User: The target is a biotin/lipoyl-binding protein from Bacillota.

Target sequence: MIEVAAPRSGKIREIMVGVGDGVRHNQELLIIESPELSTLILAPETGVVERLYVTEGEQVKTGQLLAWIGISR

Starting antibody Fv, with VH and VL each numbered sequentially: VH: EVQLQQSGAELVKPGASVKLSCTASGFTFTNLIMHWVKQRPEQGLEWIGRIKLHKNEIKYDPKFQGKATITADTSSNTAYLQLSSLTSEDTAVYYCARQYLAAYWGQGTTLTVSS VL: DIVLTQSQKFMSTSVGDRVSVTCKASQNVSELFAWYQQKPGQSPKALIYSITVRQSGVPDRFTGSGSGTDFTLTISNVQSEDLAEYFCQQANSYPWTFGGGTKLEIK

Model: All structures and binding effects here are model predictions, so experiments could show something different.

User: What does VH Tyr100Val + VL Glu31Gln do?

Model: Predicted binding is about unchanged, so the starting design remains the current lead. In CDR-H3, valine loses tyrosine's hydrogen bond to target Arg13 and contact with Glu14, but keeps the packing against Met16 and Ile31 and the backbone hydrogen bond to Glu28. A smaller hydrophobic residue may suffice here. In CDR-L1, Gln31 gives up a hydrogen bond to the target's Leu40 backbone.

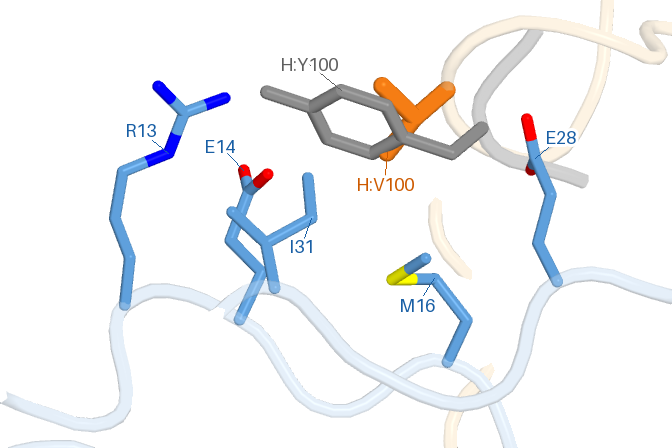
VH Tyr100Val, old side chain gray and new orange, with target Arg13, Met16 and Ile31 in blue. Only one of the repeated predictions is pictured each time, with dashes for its possible hydrogen bonds; the text counts only contacts that most of the models share.

User: And VL Ser30Asp + VL Val53Ala?

Model: The pair is predicted to diminish binding and is dropped. Asp30 preserves serine's hydrogen bond to the target's Ser38 backbone, while its packing shifts to Leu37. In CDR-L2, the shorter Ala53 no longer reaches target Asn26, and VL Tyr49 loses its hydrogen bond there too, which may explain the cost.

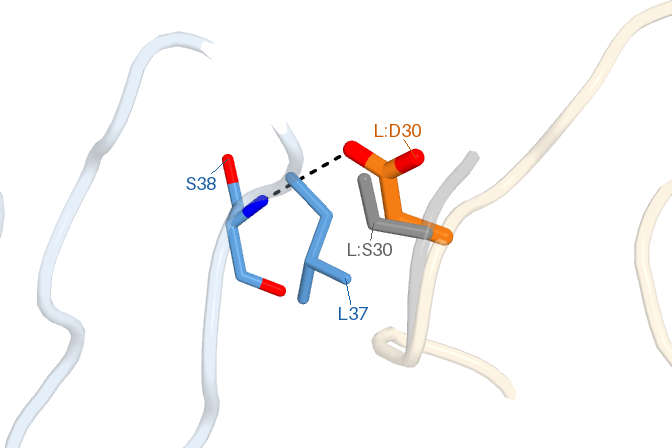
VL Ser30Asp beside target Leu37 and Ser38.

User: How does VH Arg50Asn + VL Ser30Leu fare?

Model: It is also predicted to diminish binding. Neutral Asn50 in CDR-H2 forfeits arginine's salt bridge with target Glu14. Leu30 rests against target Leu37, but its side chain cannot hydrogen-bond, and the link to Ser38 goes. Either polar loss could matter.

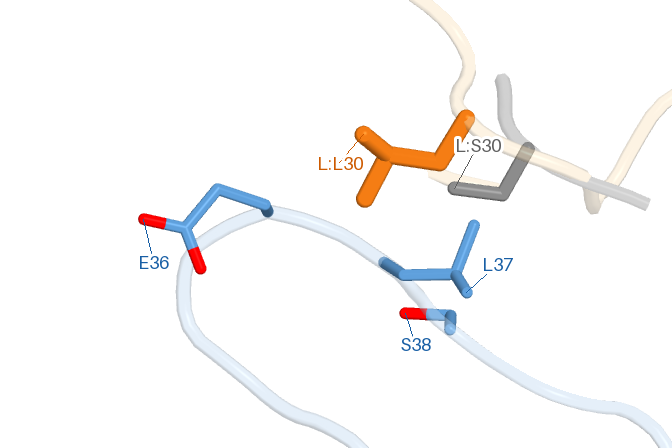
VL Ser30Leu near target Glu36, Leu37 and Ser38.

User: What about VH Thr30Arg + VL Glu31Ile?

Model: The current lead stays, as these changes are predicted to diminish binding. In CDR-H1, Arg30 keeps a backbone hydrogen bond to target Asp21 but loses threonine's side-chain bonds to Asp21 and the Val19 backbone. Ile31 trades the hydrogen bond to target Leu40 for packing along Ser38, Thr39 and Leu40. The added packing apparently does not compensate.

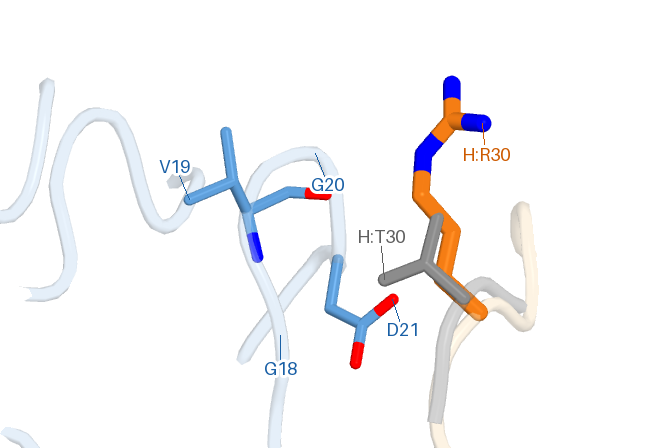
VH Thr30Arg with target Val19, Gly20 and Asp21.

User: What happens with VH Leu101Arg + VL Ser30Leu?

Model: This is predicted to diminish binding sharply, and no reliable complex emerges. VH Leu101 originally bonds to target Glu28 through its backbone, so a positive side chain need not help despite the nearby acid. Leu30 accompanied a milder decline earlier, which casts suspicion on Arg101 without isolating it.

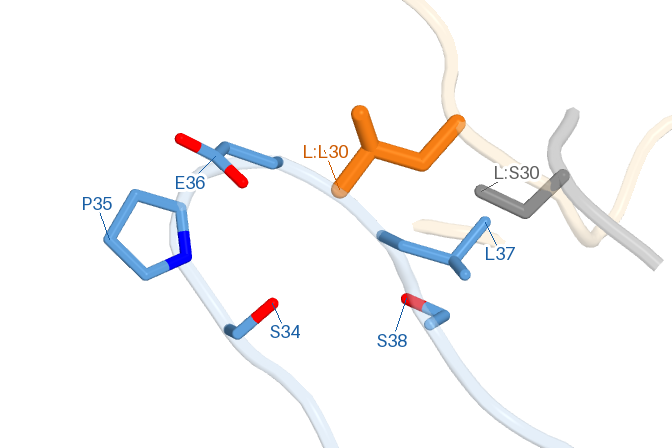
VL Ser30Leu alongside target Pro35, Leu37 and Ser38.

User: And VH Thr30Lys + VL Tyr49Ser?

Model: Binding is predicted to hold roughly steady, so neither is adopted. Lys30 loses threonine's side-chain hydrogen bonds, keeps the backbone bond to target Asp21 and leans on Gly18. At framework position 49, serine only grazes target Asn26 and Leu42, which tyrosine covered. A new salt bridge from VH Lys55 to target Glu56 may offset some of this.

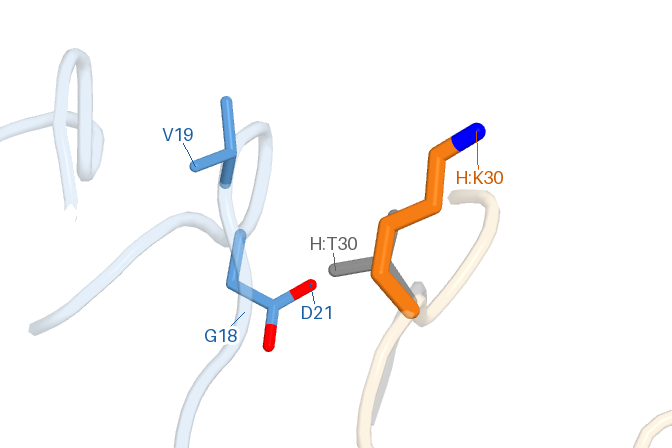
VH Thr30Lys near target Gly18, Val19 and Asp21.

User: What does VH Lys52Thr + VH Glu57Thr do?

Model: It is predicted to diminish binding greatly, leaving the binder's placement uncertain. Both sit in CDR-H2. Thr57 removes a negative charge near target Glu56, but Thr52 cannot replace lysine's salt bridges to Glu14 and Glu56. Losing those is the likelier cause.

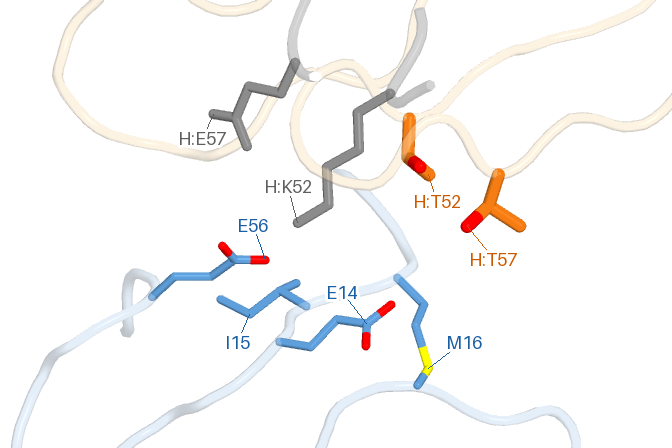
VH Lys52Thr + VH Glu57Thr facing target Glu14 and Glu56.

User: How about VH Glu57Arg + VH Leu101Lys?

Model: Again the pair is predicted to diminish binding severely, with no dependable structure to inspect. Arg57 should complement target Glu56 on charge alone. This is the second steep decline with a positive residue at VH 101, suggesting that position tolerates one poorly.

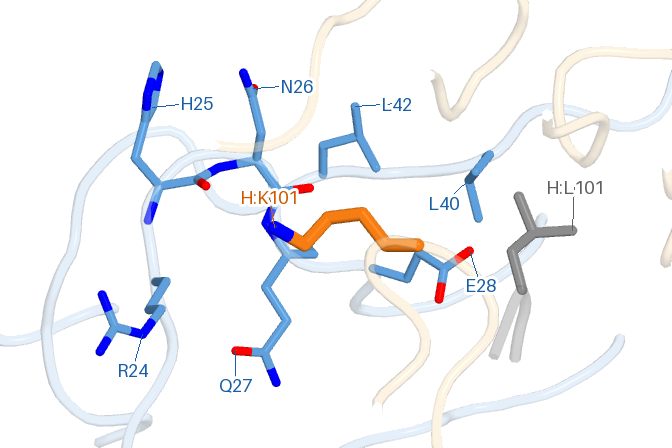
VH Leu101Lys overlaid on the current lead's pose, near target Gln27, Glu28 and Leu40.

User: And VL Leu32Phe + VL Tyr49Phe?

Model: These changes are predicted to diminish binding. Phe49 retains tyrosine's packing but lacks the hydroxyl that bonds to the target's Asn26 backbone. In CDR-L1, Phe32 adds target Ser38 to leucine's contacts with Ile31 and Leu40. Meanwhile, VL Ser30 loses its hold on Ser38 and VL Ala91 its bond to target Arg13, so the larger ring may crowd its neighbors.

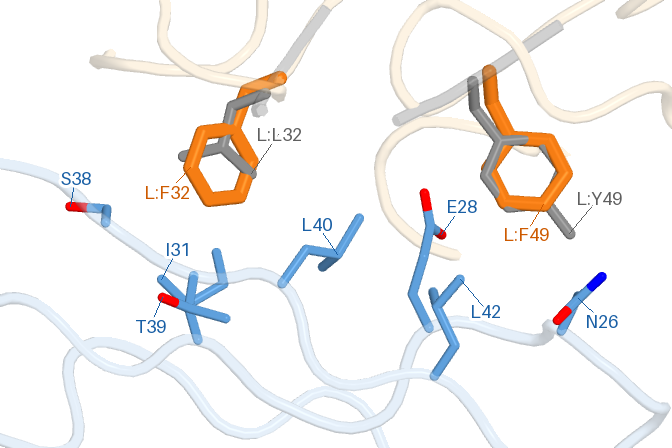
VL Leu32Phe + VL Tyr49Phe with target Asn26, Ile31, Ser38 and Leu42.

User: What comes of VH Ala102Leu + VH Ala103Leu?

Model: This is predicted to boost binding and becomes the current lead. Neither CDR-H3 alanine touched the target consistently. Leu103 now packs against target Glu28, while Leu102 still makes no lasting contact. The extra bulk might also steady the loop. Since some contacts from CDR-H1 disappear, the interface explains the gain only partly.

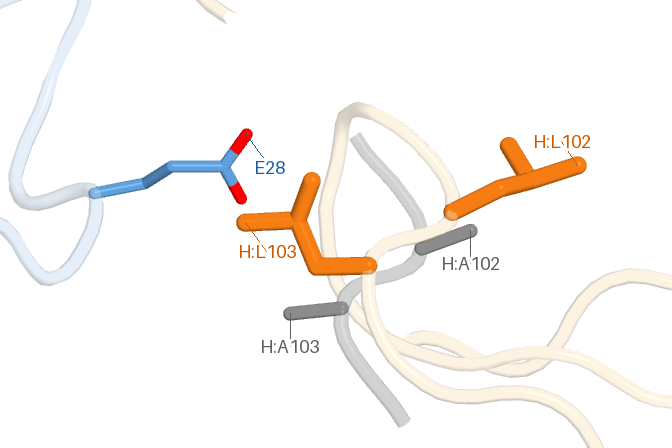
VH Ala102Leu + VH Ala103Leu beside target Glu28.

User: What about VH His54Ala + VH Glu57Arg?

Model: The pair is predicted to boost binding, and both changes join the current lead. Neither position had a stable target contact just before. Ala54 still has none, but Arg57 forms a salt bridge with target Glu56, plausibly driving the gain. That strengthens the suspicion against VH Lys101 in the earlier Arg57 trial, though the background differs.

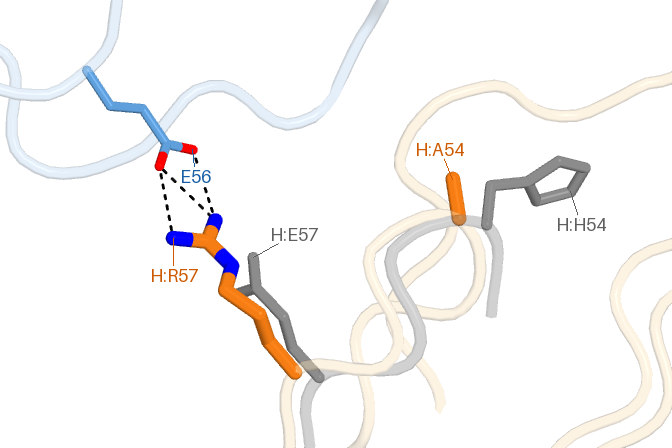
VH His54Ala + VH Glu57Arg with target Glu56.

User: And VH Tyr100Glu + VL Tyr49Met?

Model: They are predicted to diminish binding drastically, yielding no trustworthy pose. Glu100 would put a negative charge where tyrosine lies against the target's hydrophobic Met16 and Ile31 and acidic Glu14. Met49 cannot supply tyrosine's hydrogen bond to target Asn26, but serine was tolerated at that position, so Glu100 seems more responsible.

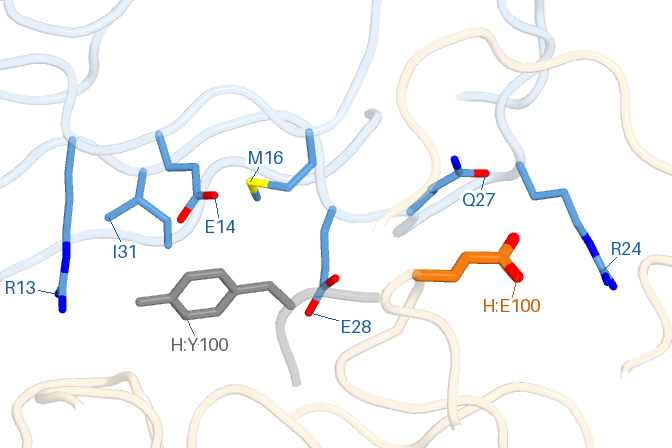
VH Tyr100Glu overlaid on the current lead's pose, among target Glu14, Met16 and Ile31.

User: How does VH Tyr100Leu + VL Ser56Ile compare?

Model: Predicted binding stays about level, and the current lead stands. Like valine, Leu100 loses target Arg13 and Glu14 but keeps Met16, Ile31 and the backbone bond to Glu28, again suggesting that hydrophobic packing is what counts. In CDR-L2, Ile56 reaches target Arg24, which serine did not, while VH Leu103 slips off Glu28.

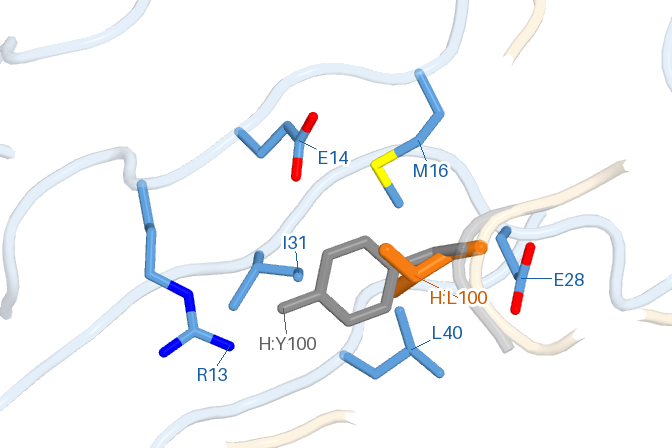
VH Tyr100Leu with target Arg13, Met16, Glu28 and Ile31.

User: What does VL Leu32Phe + VL Ser56Gly do?

Model: It is predicted to diminish binding steeply, and the modelled arrangement becomes unreliable. Ser56 had no persistent target contact to lose, although glycine could loosen its loop. Leu32 packed against target Ile31, and a second decline with phenylalanine fits the idea that room there is limited.

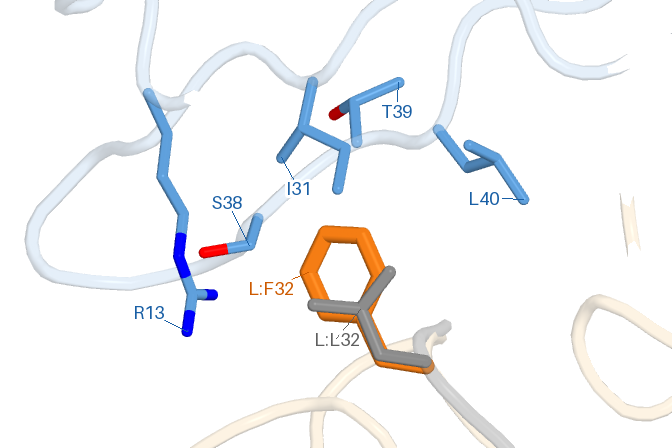
VL Leu32Phe overlaid on the current lead's pose, near target Ile31, Ser38 and Leu40.

User: And VH Phe29Ser + VH Gln99Asp?

Model: This combination is predicted to boost binding and becomes the current lead. In CDR-H1, Phe29 only brushed target Asp21, whereas serine hydrogen-bonds to it and to the Met16 backbone. VH Phe27 also gains packing on target Gln27. In CDR-H3, Asp99 replaces a marginal contact with a like charge near target Glu28, so Ser29 looks the likelier contributor, though neither is tested alone.

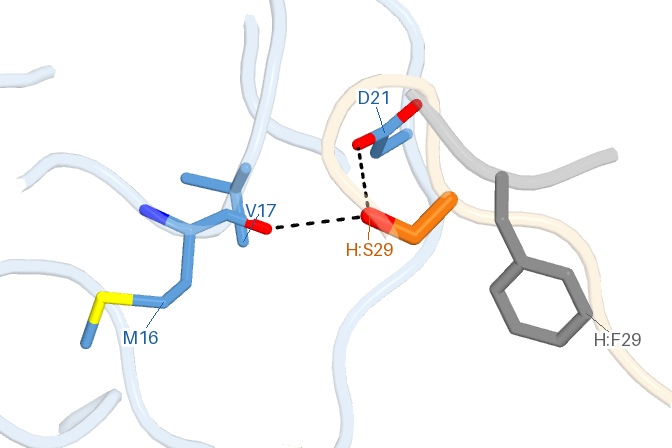
VH Phe29Ser with target Met16, Val17 and Asp21.

User: Which design is best overall?

Model: The current lead, carrying VH Phe29Ser + His54Ala + Glu57Arg + Gln99Asp + Ala102Leu + Ala103Leu with VL unchanged. It is predicted to bind far better than the start, with a confidently modelled interface.

Final sequence: VH: EVQLQQSGAELVKPGASVKLSCTASGFTSTNLIMHWVKQRPEQGLEWIGRIKLAKNRIKYDPKFQGKATITADTSSNTAYLQLSSLTSEDTAVYYCARDYLLLYWGQGTTLTVSS VL: DIVLTQSQKFMSTSVGDRVSVTCKASQNVSELFAWYQQKPGQSPKALIYSITVRQSGVPDRFTGSGSGTDFTLTISNVQSEDLAEYFCQQANSYPWTFGGGTKLEIK

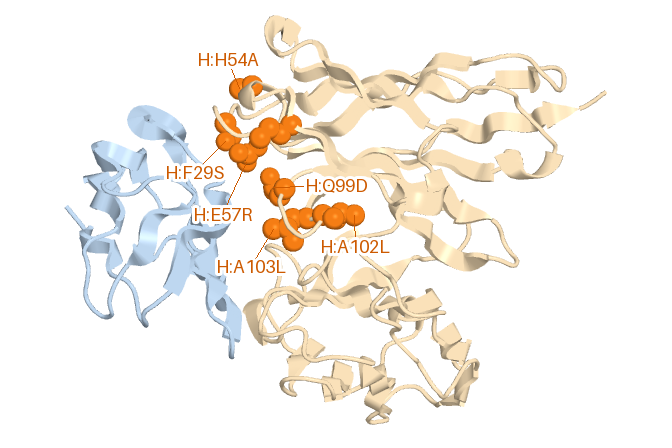
The final complex, target pale blue and binder pale orange, with side chains that differ from the start as orange spheres.

User: What does this target want from a binder?

Model: The predictions favor positive side chains at VH 50, 52 and 57, facing the target's acidic Glu14 and Glu56. Small hydroxyl-bearing residues at VH 29 and 30 suit target Asp21 and the nearby backbone. VH 100 favors tyrosine or another hydrophobic residue over target Met16 and Ile31, and leucines suit VH 101 to 103, where backbone bonding and packing engage target Glu28.

On VL, they favor keeping Ser30 and Glu31 against the target's Ser38 to Leu40 strand, Leu32 on target Ile31, and Tyr49 and Val53 around target Asn26 and Leu42.

They disfavor removing VH Arg50 or Lys52, a positive charge at VH 101, a negative one at VH 100, and phenylalanine at VL 32. Because every change comes paired, each single-position preference remains an inference.